# Minibinder mutations against a plant adenylate kinase

An arginine on a helix of the target, adenylate kinase from Mesangiospermae (flowering plants), stood out at this site: it met hydrophobic side chains, backbone atoms and a glutamate of the starting 67-residue minibinder. All structures and verdicts here came from computational prediction, not from laboratory measurement.

Target sequence: MMMICSSGGSTRGSANLPNKHPCTTLSSKSLQSSQFSSLHFFSTTSLPCLRITSSPKLTTDSLKVAASAKPSPLRVIIAGAPASGKGTQCQLITQKYGLVHIAAGDLLRAEVAEGSENGKQAKEYMEKGLLVPDDIVVMMVRDRLSQPDSQQNGWLLDGYPRSSSQATALKKFGFHPNVFILLEVSDDIVVERVVGRRLDPVTGKIYHLKYSPPETEEIAARLTQRFDDTVDRVKLRLRTHRQNVDAVLSMYEDITIKVNGNVSKEDVFAQINNALTKLLD

Starting binder sequence: MSLAEIEEHIREFLDAFIPKPGSLRLKLALFKRYAPEVRARVIRVLELNFPDFDEAIDLLDVLKRLQ

Computed backbone of the complex, before any changes:
């Protein structure tokens, strides 16, 4: 209940019970393909689908379950600059809506660890000091999005796409988000959040000189600043982020919701929640 | 150092980085033993391929201080 603060980002699939729930692998892959083909023209198969659900003589409770289980799942992409609070929002969104959180870095790492065909190819590029090609990454994302849990529960895609070619590939494989959430934080606030950040190397706790200062002079004396938390480096990262977002945003313009990230995390989530509930209606 | 030797060290580092329960101490111990050109390549690989992955971002912060 109160482990919200433990959302310390390394355990994104955190729920106390990890991944690998055996029941979720049971979902019928065959349903996908048959539903696709039969929908092209039902003129010849008009009755069979209704017969499959031929428990219409069930009680009201059964009818309620059947009738309420039809909404199209949410399919969300989220983007945000460093220190925008994107990770916190991903956690809140997945907790409330039950979406499968797909972070591109976690996926790449898992594929390499498993030694899949795509993982082996990606590892070879990384060993040579190269960027893993988009074709390989898009296949990993495609395979993960095609799984039954993502198809049934909806998904939140985090860290992908980061280029127009990646966005094009996603569309080519038929993955169309309902909404693209752009978490906007002014450069001044990002700089302040990052530059004032300090790490206690003894405890691992993160402080902020203005918003969450150390409790004692002993702690304050040992705090360190991250290498990349200087003003110039933060501004460089912000410029890179804007360039990447601009390239992708043109492809999702009509479904983009710009969220004011300059407010509390609760108010940020309220904006997101408002937009997502409208899509479910 | 030959290209093949550099790539072997990168493979070694990746094998320590990829498993989720991997030890920070192991990753740092490996990095500290590498020549500067290997260190630079490790940093580049992480920056190129894991730009939004929090664990890599946190690791890069530590590695860049060691350069």
């Amino acid at each position: 209940m109160m482990m919200i603060c433990s959302s310390g980002g390394s355990t994104r699939g955190s729920a106390n019970l990890p991944n690998k729930h055996p029941c979720t692998t049971l979902s019928s892959k065959s349903l996908q393909s048959s539903q696709f083909s039969s929908l092209h023209f039902f003129s010849t198969t008009s009755l069979p689908c209704l017969r499959i659900t031929s428990s219409p003589k069930l009680t009201t409770d059964s009818l309620k379950v059947a009738a309420s289980a039809k909404p199209s799942p949410l399919r969300v992409i989220i983007a945000g600059a460093p220190a925008s609070g994107k990770g916190t929002q991903c956690q809140l969104i997945t907790q409330k809506y039950g979406l499968v959180h797909i972070a591109a870095g976690d996926l790449l790492r898992a594929e390499v660890a498993e030694g899949s065909e795509n993982g082996k190819q990606a590892k070879e590029y990384m060993e040579k000091g190269l960027l893993v090609p988009d074709d390989i990454v898009v296949m990993m994302v495609r395979d993960r999005l095609s799984q039954p849990d993502s198809q049934q529960n909806g998904w939140l895609l985090d860290g992908y796409p980061r280029s127009s070619s990646q966005a094009t590939a996603l569309k080519k494989f038929g993955f169309h988000p309902n909404v693209f959430i752009l978490l906007e934080v002014s450069d001044d606030i990002v700089v302040e959040r990052v530059v004032g950040r300090r790490l206690d190397p003894v405890t691992g706790k993160i402080y902020h000189l203005k918003y969450s200062p150390p409790e004692t002079e002993e702690i304050a004396a040992r705090l360190t600043q991250r290498f990349d938390d200087t003003v110039d480096r933060v501004k460089l990262r912000l410029r890179t982020h804007r360039q990447n977002v601009d390239a992708v945003l043109s492809m999702y313009e009509d479904i983009t919701i710009k969220v004011n990230g300059n407010v509390s995390k609760e108010d940020v989530f309220a904006q997101i929640n408002n937009a997502l509930t409208k899509l479910l209606d | 150092m030959s290209l093949a030797e550099i790539e072997e060290h990168i493979r070694e580092f990746l094998d320590a980085f990829i498993p989720k329960p991997g030890s920070l101490r192991l990753k740092l111990a490996l990095f500290k033993r590498y020549a500067p050109e290997v260190r630079a390549r490790v940093i580049r690989v992480l920056e190129l391929n894991f730009p939004d992955f929090d664990e890599a971002i946190d690791l890069l912060d530590v590695l860049k201080r060691l350069q």

Each design was built on the current lead, initially the starting binder, and compared with it. Target residues are marked as such, and all others belong to the binder.

Design 1. The change was L24F/L28V, and the predicted verdict was stabilizing for binding. Neither leucine, both in helix 2, had kept a steady contact with the target. F24 lay against target V202, T203 and G204, while V28 stayed out of contact. The binder shifted, bringing R25, D58 and V62 against target V202, L199 and P201, respectively, and giving up the salt bridge from K64 to target D228. The larger ring plausibly reached a surface that leucine could not, although the mutations were not tested separately. Both were carried forward.

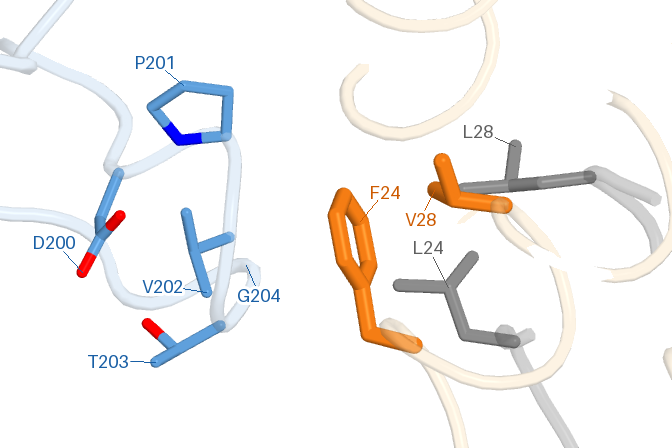
L24F/L28V near target D200 to G204, with old side chains in gray, new ones in orange and target residues in blue. In every panel, a dashed line is a polar contact in that particular model; the text goes by what most predictions agree on, which may be fewer bonds.

Design 2. Once D58N was made, the modeled interaction with the target was strengthened. In helix 4, D58 had touched target L199 and formed a salt bridge with target R226. In a shifted pose, N58 kept the first contact, hydrogen-bonded to target R226 and the backbone of target G204, and reached target I206. An amide can donate hydrogen bonds as well as accept them, which may have suited this partly hydrophobic spot better than a charge. This design became the current lead.

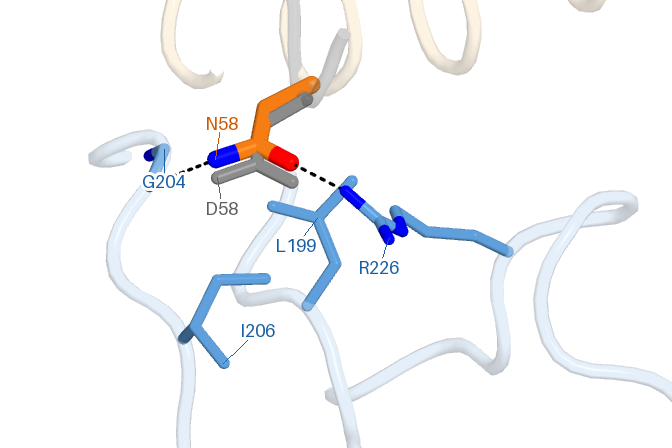
D58N with target L199, G204, I206 and R226.

Design 3. The modeled complex suggested that L14G/I18V/F50M greatly loosened binding relative to the current lead. In helix 1, L14 had rested on target M126 and E127, and I18 on target R109, V112 and A113. The loop residue F50 had covered target L108, R109 and M126. The variant could not be placed reliably, so its contacts were unknown. Loss of hydrophobic bulk was a likely cause, and glycine may also have weakened the helix, but no single mutation could be blamed.

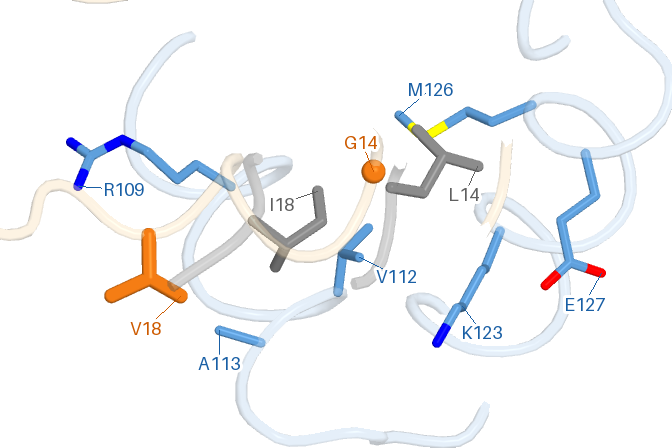
I18V and L14G with target R109, V112, A113, K123, M126 and E127.

Design 4. For the L14W/N49I/D52S variant, binding was expected to be far weaker than the current lead's. N49, in helix 3, had sat against target M126 and L131 while hydrogen-bonding to the backbone of target L130 and V132. L14 had also touched target M126, and the loop residue D52 had touched target I4. No dependable arrangement emerged for the variant. An isoleucine side chain cannot make those hydrogen bonds, and tryptophan may have crowded position 14, so either could have contributed.

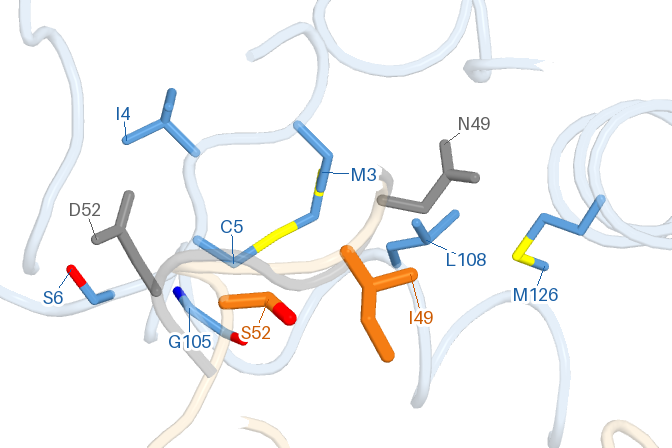
N49I and D52S, laid onto the earlier design's pose, with target M3 to S6, G105, L108 and M126.

Design 5. When K20D/N49Y was introduced, the prediction was looser binding. K20, in a loop, had leaned on target R109, whereas D20 found no lasting contact despite its complementary charge. Y49 reached target L108 and hydrogen-bonded to the backbone of target Y125 and L130, but no longer to that of target V132. The binder moved, and V45 left target M126 while R25 left target V202. Fitting the ring may have cost packing elsewhere, though the effect of K20D could not be separated.

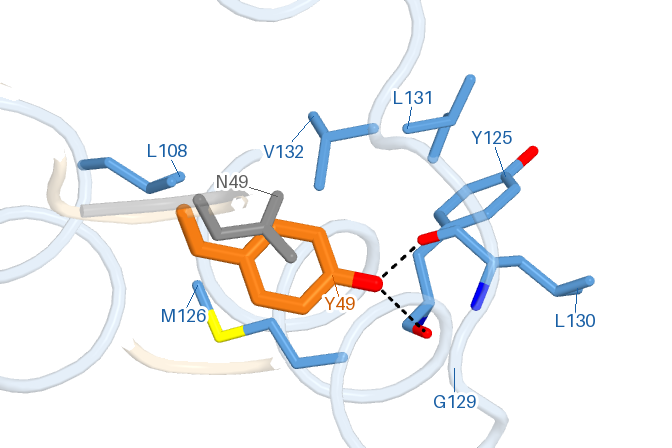
N49Y with target L108, Y125, M126 and G129 to V132.

Design 6. Here I10D sharply lowered predicted binding. I10, in helix 1, had lain against target E127, but D10 held no steady contact. E7 also parted from target K128, and the backbone hydrogen bond from I18 to target R109 disappeared. A carboxylate near a glutamate probably replaced packing with repulsion and unsettled the way the helix sat. The current lead was unchanged.

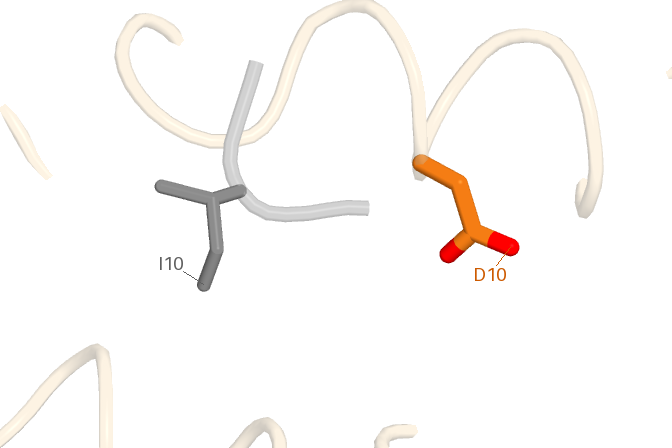
I10D, with the old binder laid onto the new pose and no target residue close enough to be drawn.

Design 7. The change was E7R/F53D/D61S, and the computed verdict was stabilizing for binding. R7, in helix 1, touched target K128 as E7 had. The loop residue F53 had rested on target D106 and R109, and D53 instead formed a salt bridge with that arginine, as E55 now did too. In helix 4, S61 kept contact with target R226 but gave up target L199 and F227. Better charge pairing around target R109 was a plausible source of the gain, though no mutation was isolated. All three passed into the current lead.

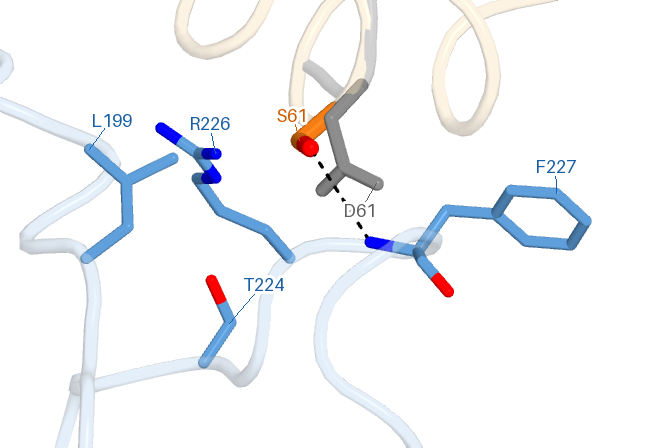
D61S with target L199, T224, R226 and F227.

Design 8. Once R7Q/I18W/R25Y was made, the predicted interaction was severely undermined. R7 had packed against target K128, and R25, in helix 2, against target V202, but their replacements only grazed those partners. W18 still met target R109 and V112 but lost target A113, and in the shifted pose K20 left target R109. Tryptophan may have been too bulky for the surface that isoleucine fitted, with the other weakened contacts adding to the cost.

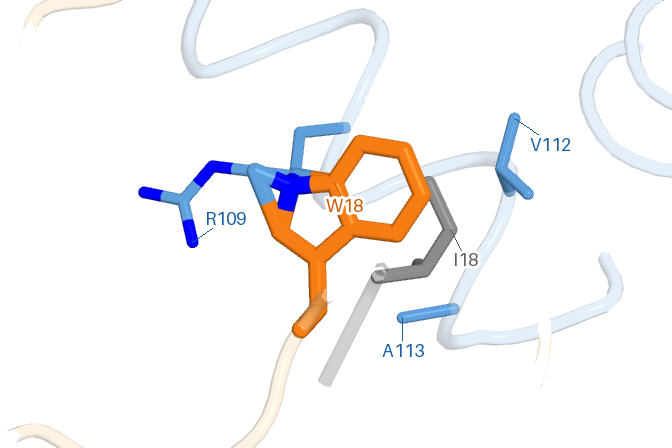
I18W with target R109, V112 and A113.

Design 9. The modeled complex suggested that D52Y left binding essentially unchanged. In the current lead, D52 formed a salt bridge with target R162, and Y52 lay against the same residue. Aromatic rings can pack well on arginine, so one kind of contact may have compensated for the other. The mutation was not kept.

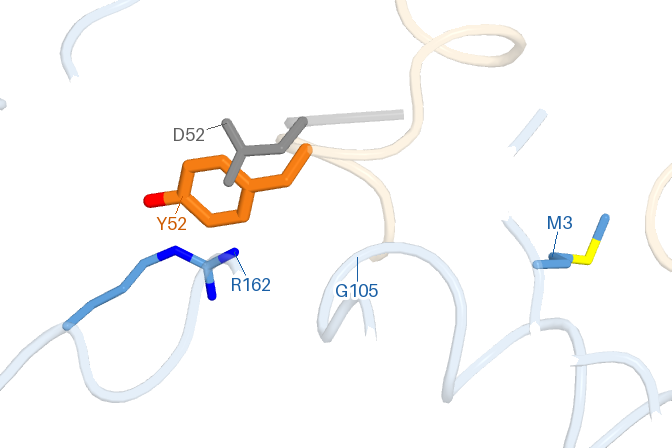
D52Y with target M3, G105 and R162.

Design 10. For the R11A/K20E/F24L variant, binding was expected to be much weaker than the current lead's. R11, in helix 1, had formed a salt bridge with target E127, K20 had touched target R109 despite their like charges, and F24 had covered target T203 and G204. The variant's placement was too uncertain to assign contacts. Losing the salt bridge and the ring together may have outweighed any relief of repulsion at position 20.

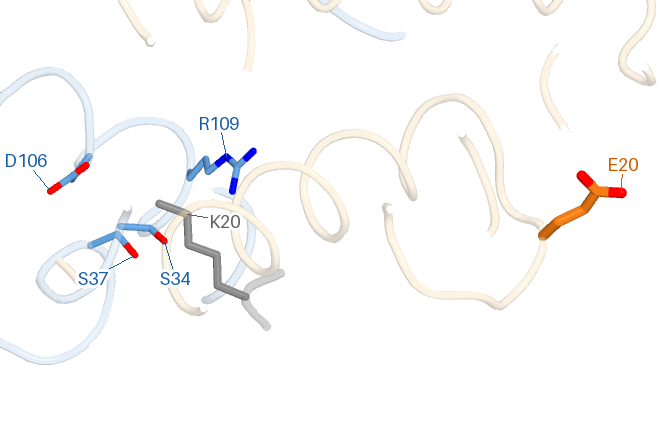
K20E, laid onto the earlier design's pose, with target S34, S37, D106 and R109.

Design 11. When R41N/D54N was introduced, predicted binding held about steady. R41, in helix 3, had lain across target K128 and G129, and the shorter N41 only brushed the glycine. Position 54, in helix 4, had no stable partner before or after. The packing of R41 therefore appeared to contribute little. Neither mutation was carried forward.

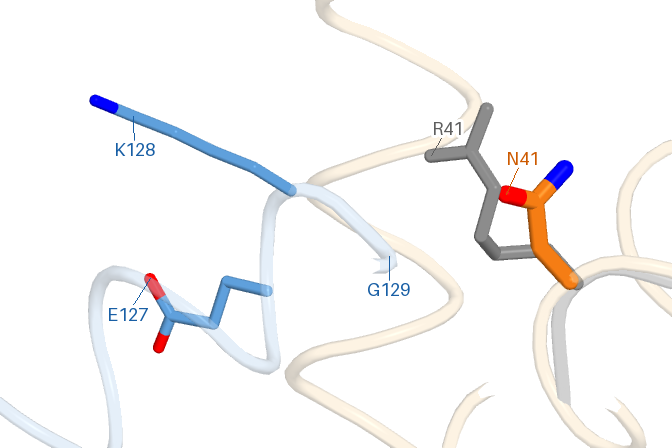
R41N with target E127, K128 and G129.

Design 12. Here N49W/D53G greatly lowered computed binding. W49 spread over target M2, L108, A122, Y125, M126 and V132, and its backbone hydrogen-bonded to that of target M2. However, the asparagine's hydrogen bonds to target L130 and V132 were gone, and G53 lost the salt bridge with target R109. Broader packing apparently did not repay the loss of these polar contacts, although either mutation could have dominated.

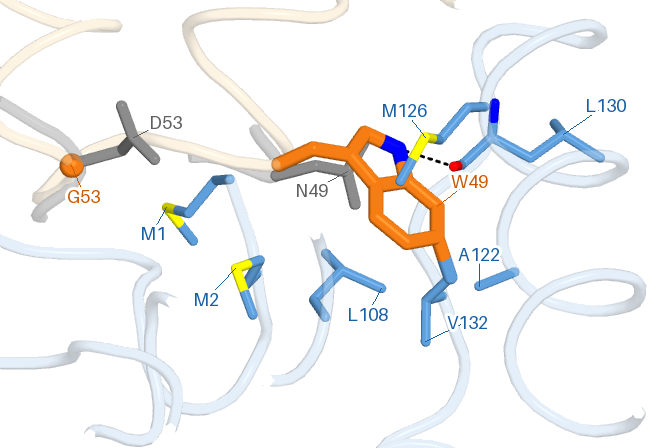
N49W/D53G with target M2, L108, A122, M126, L130 and V132.

Design 13. The change was N49L/R65V, and the predicted verdict was strongly destabilizing for binding. L49 still touched target M126 and L131 but made no hydrogen bonds to the target backbone. R65, in helix 4, had met target T224 and hydrogen-bonded to the backbone of target Q225, whereas V65 engaged neither. The binder shifted, with R41 leaving target K128 and G129, and a new salt bridge from D54 to target R226 did not compensate. Leucine is close to asparagine in size, which pointed to lost hydrogen bonding at one or both mutated positions.

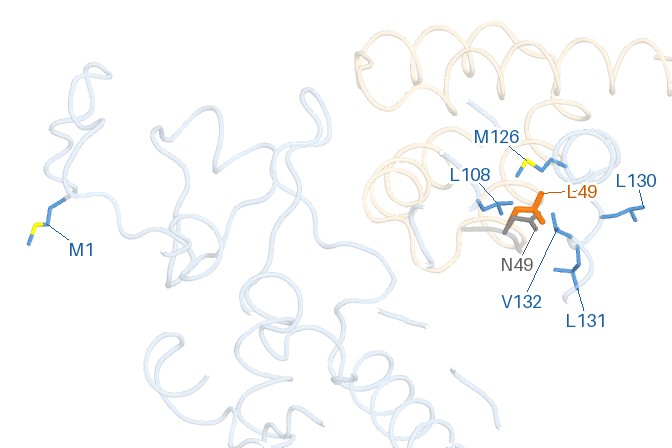
N49L with target L108, M126, L130, L131 and V132.

Design 14. Once R11H was made, the modeled interaction was roughly preserved. H11 packed against target E127 as R11 had, with a hydrogen bond replacing the salt bridge. A polar partner for this glutamate seemed sufficient, even without a full positive charge. The current lead kept R11.

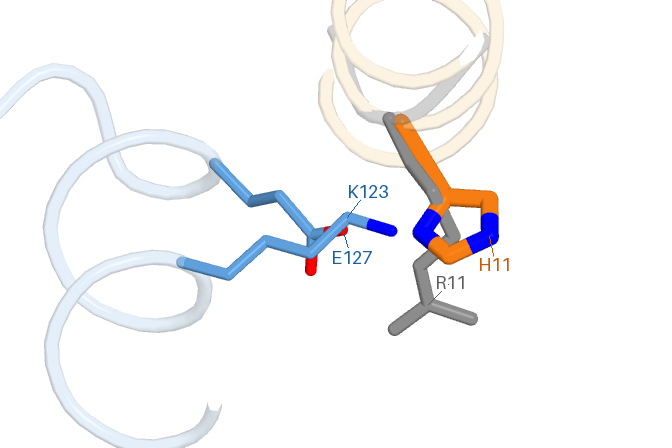
R11H with target K123 and E127.

Design 7 was the best overall, carrying E7R/L24F/L28V/F53D/D58N/D61S relative to the start. It was predicted to bind far better than the starting binder, and its interface was modeled with confidence.

Final binder sequence: MSLAEIREHIREFLDAFIPKPGSFRLKVALFKRYAPEVRARVIRVLELNFPDDDEAINLLSVLKRLQ

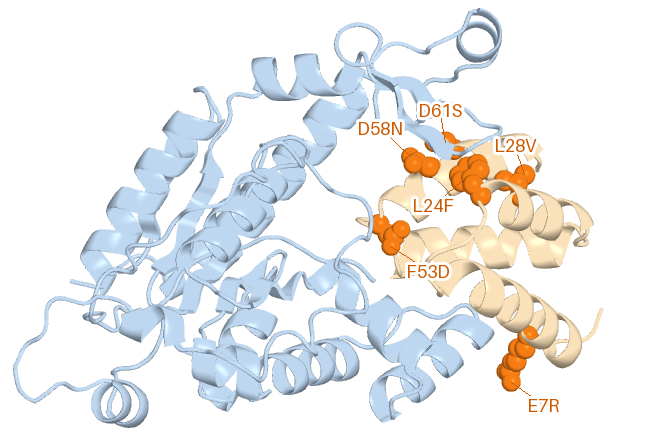
The final complex, with the target in pale blue, the binder in pale orange and side chains that differ from the start as orange spheres.

The predictions favored hydrophobic side chains against the target's helices: I10 on target E127, L14 and F50 on target M126, and I18 on target R109, V112 and A113. Only position 10 was tested alone, and aspartate there was very costly. Designs that shrank or enlarged positions 14 and 18, alongside other mutations, also fared badly.

Across target L199 to I206, the predictions favored a neutral amide at position 58 and, less certainly, an aromatic ring at 24. They also leaned toward an acid at 53, facing target R109, and asparagine at 49, bonded to the backbone of target L130 and V132. Hydrophobic or aromatic residues at 49 and acids at 20 looked best avoided, though each came with other mutations. Positions 11, 41, 52 and 54 were more forgiving, accepting histidine, asparagine, tyrosine and asparagine, respectively, with little predicted change.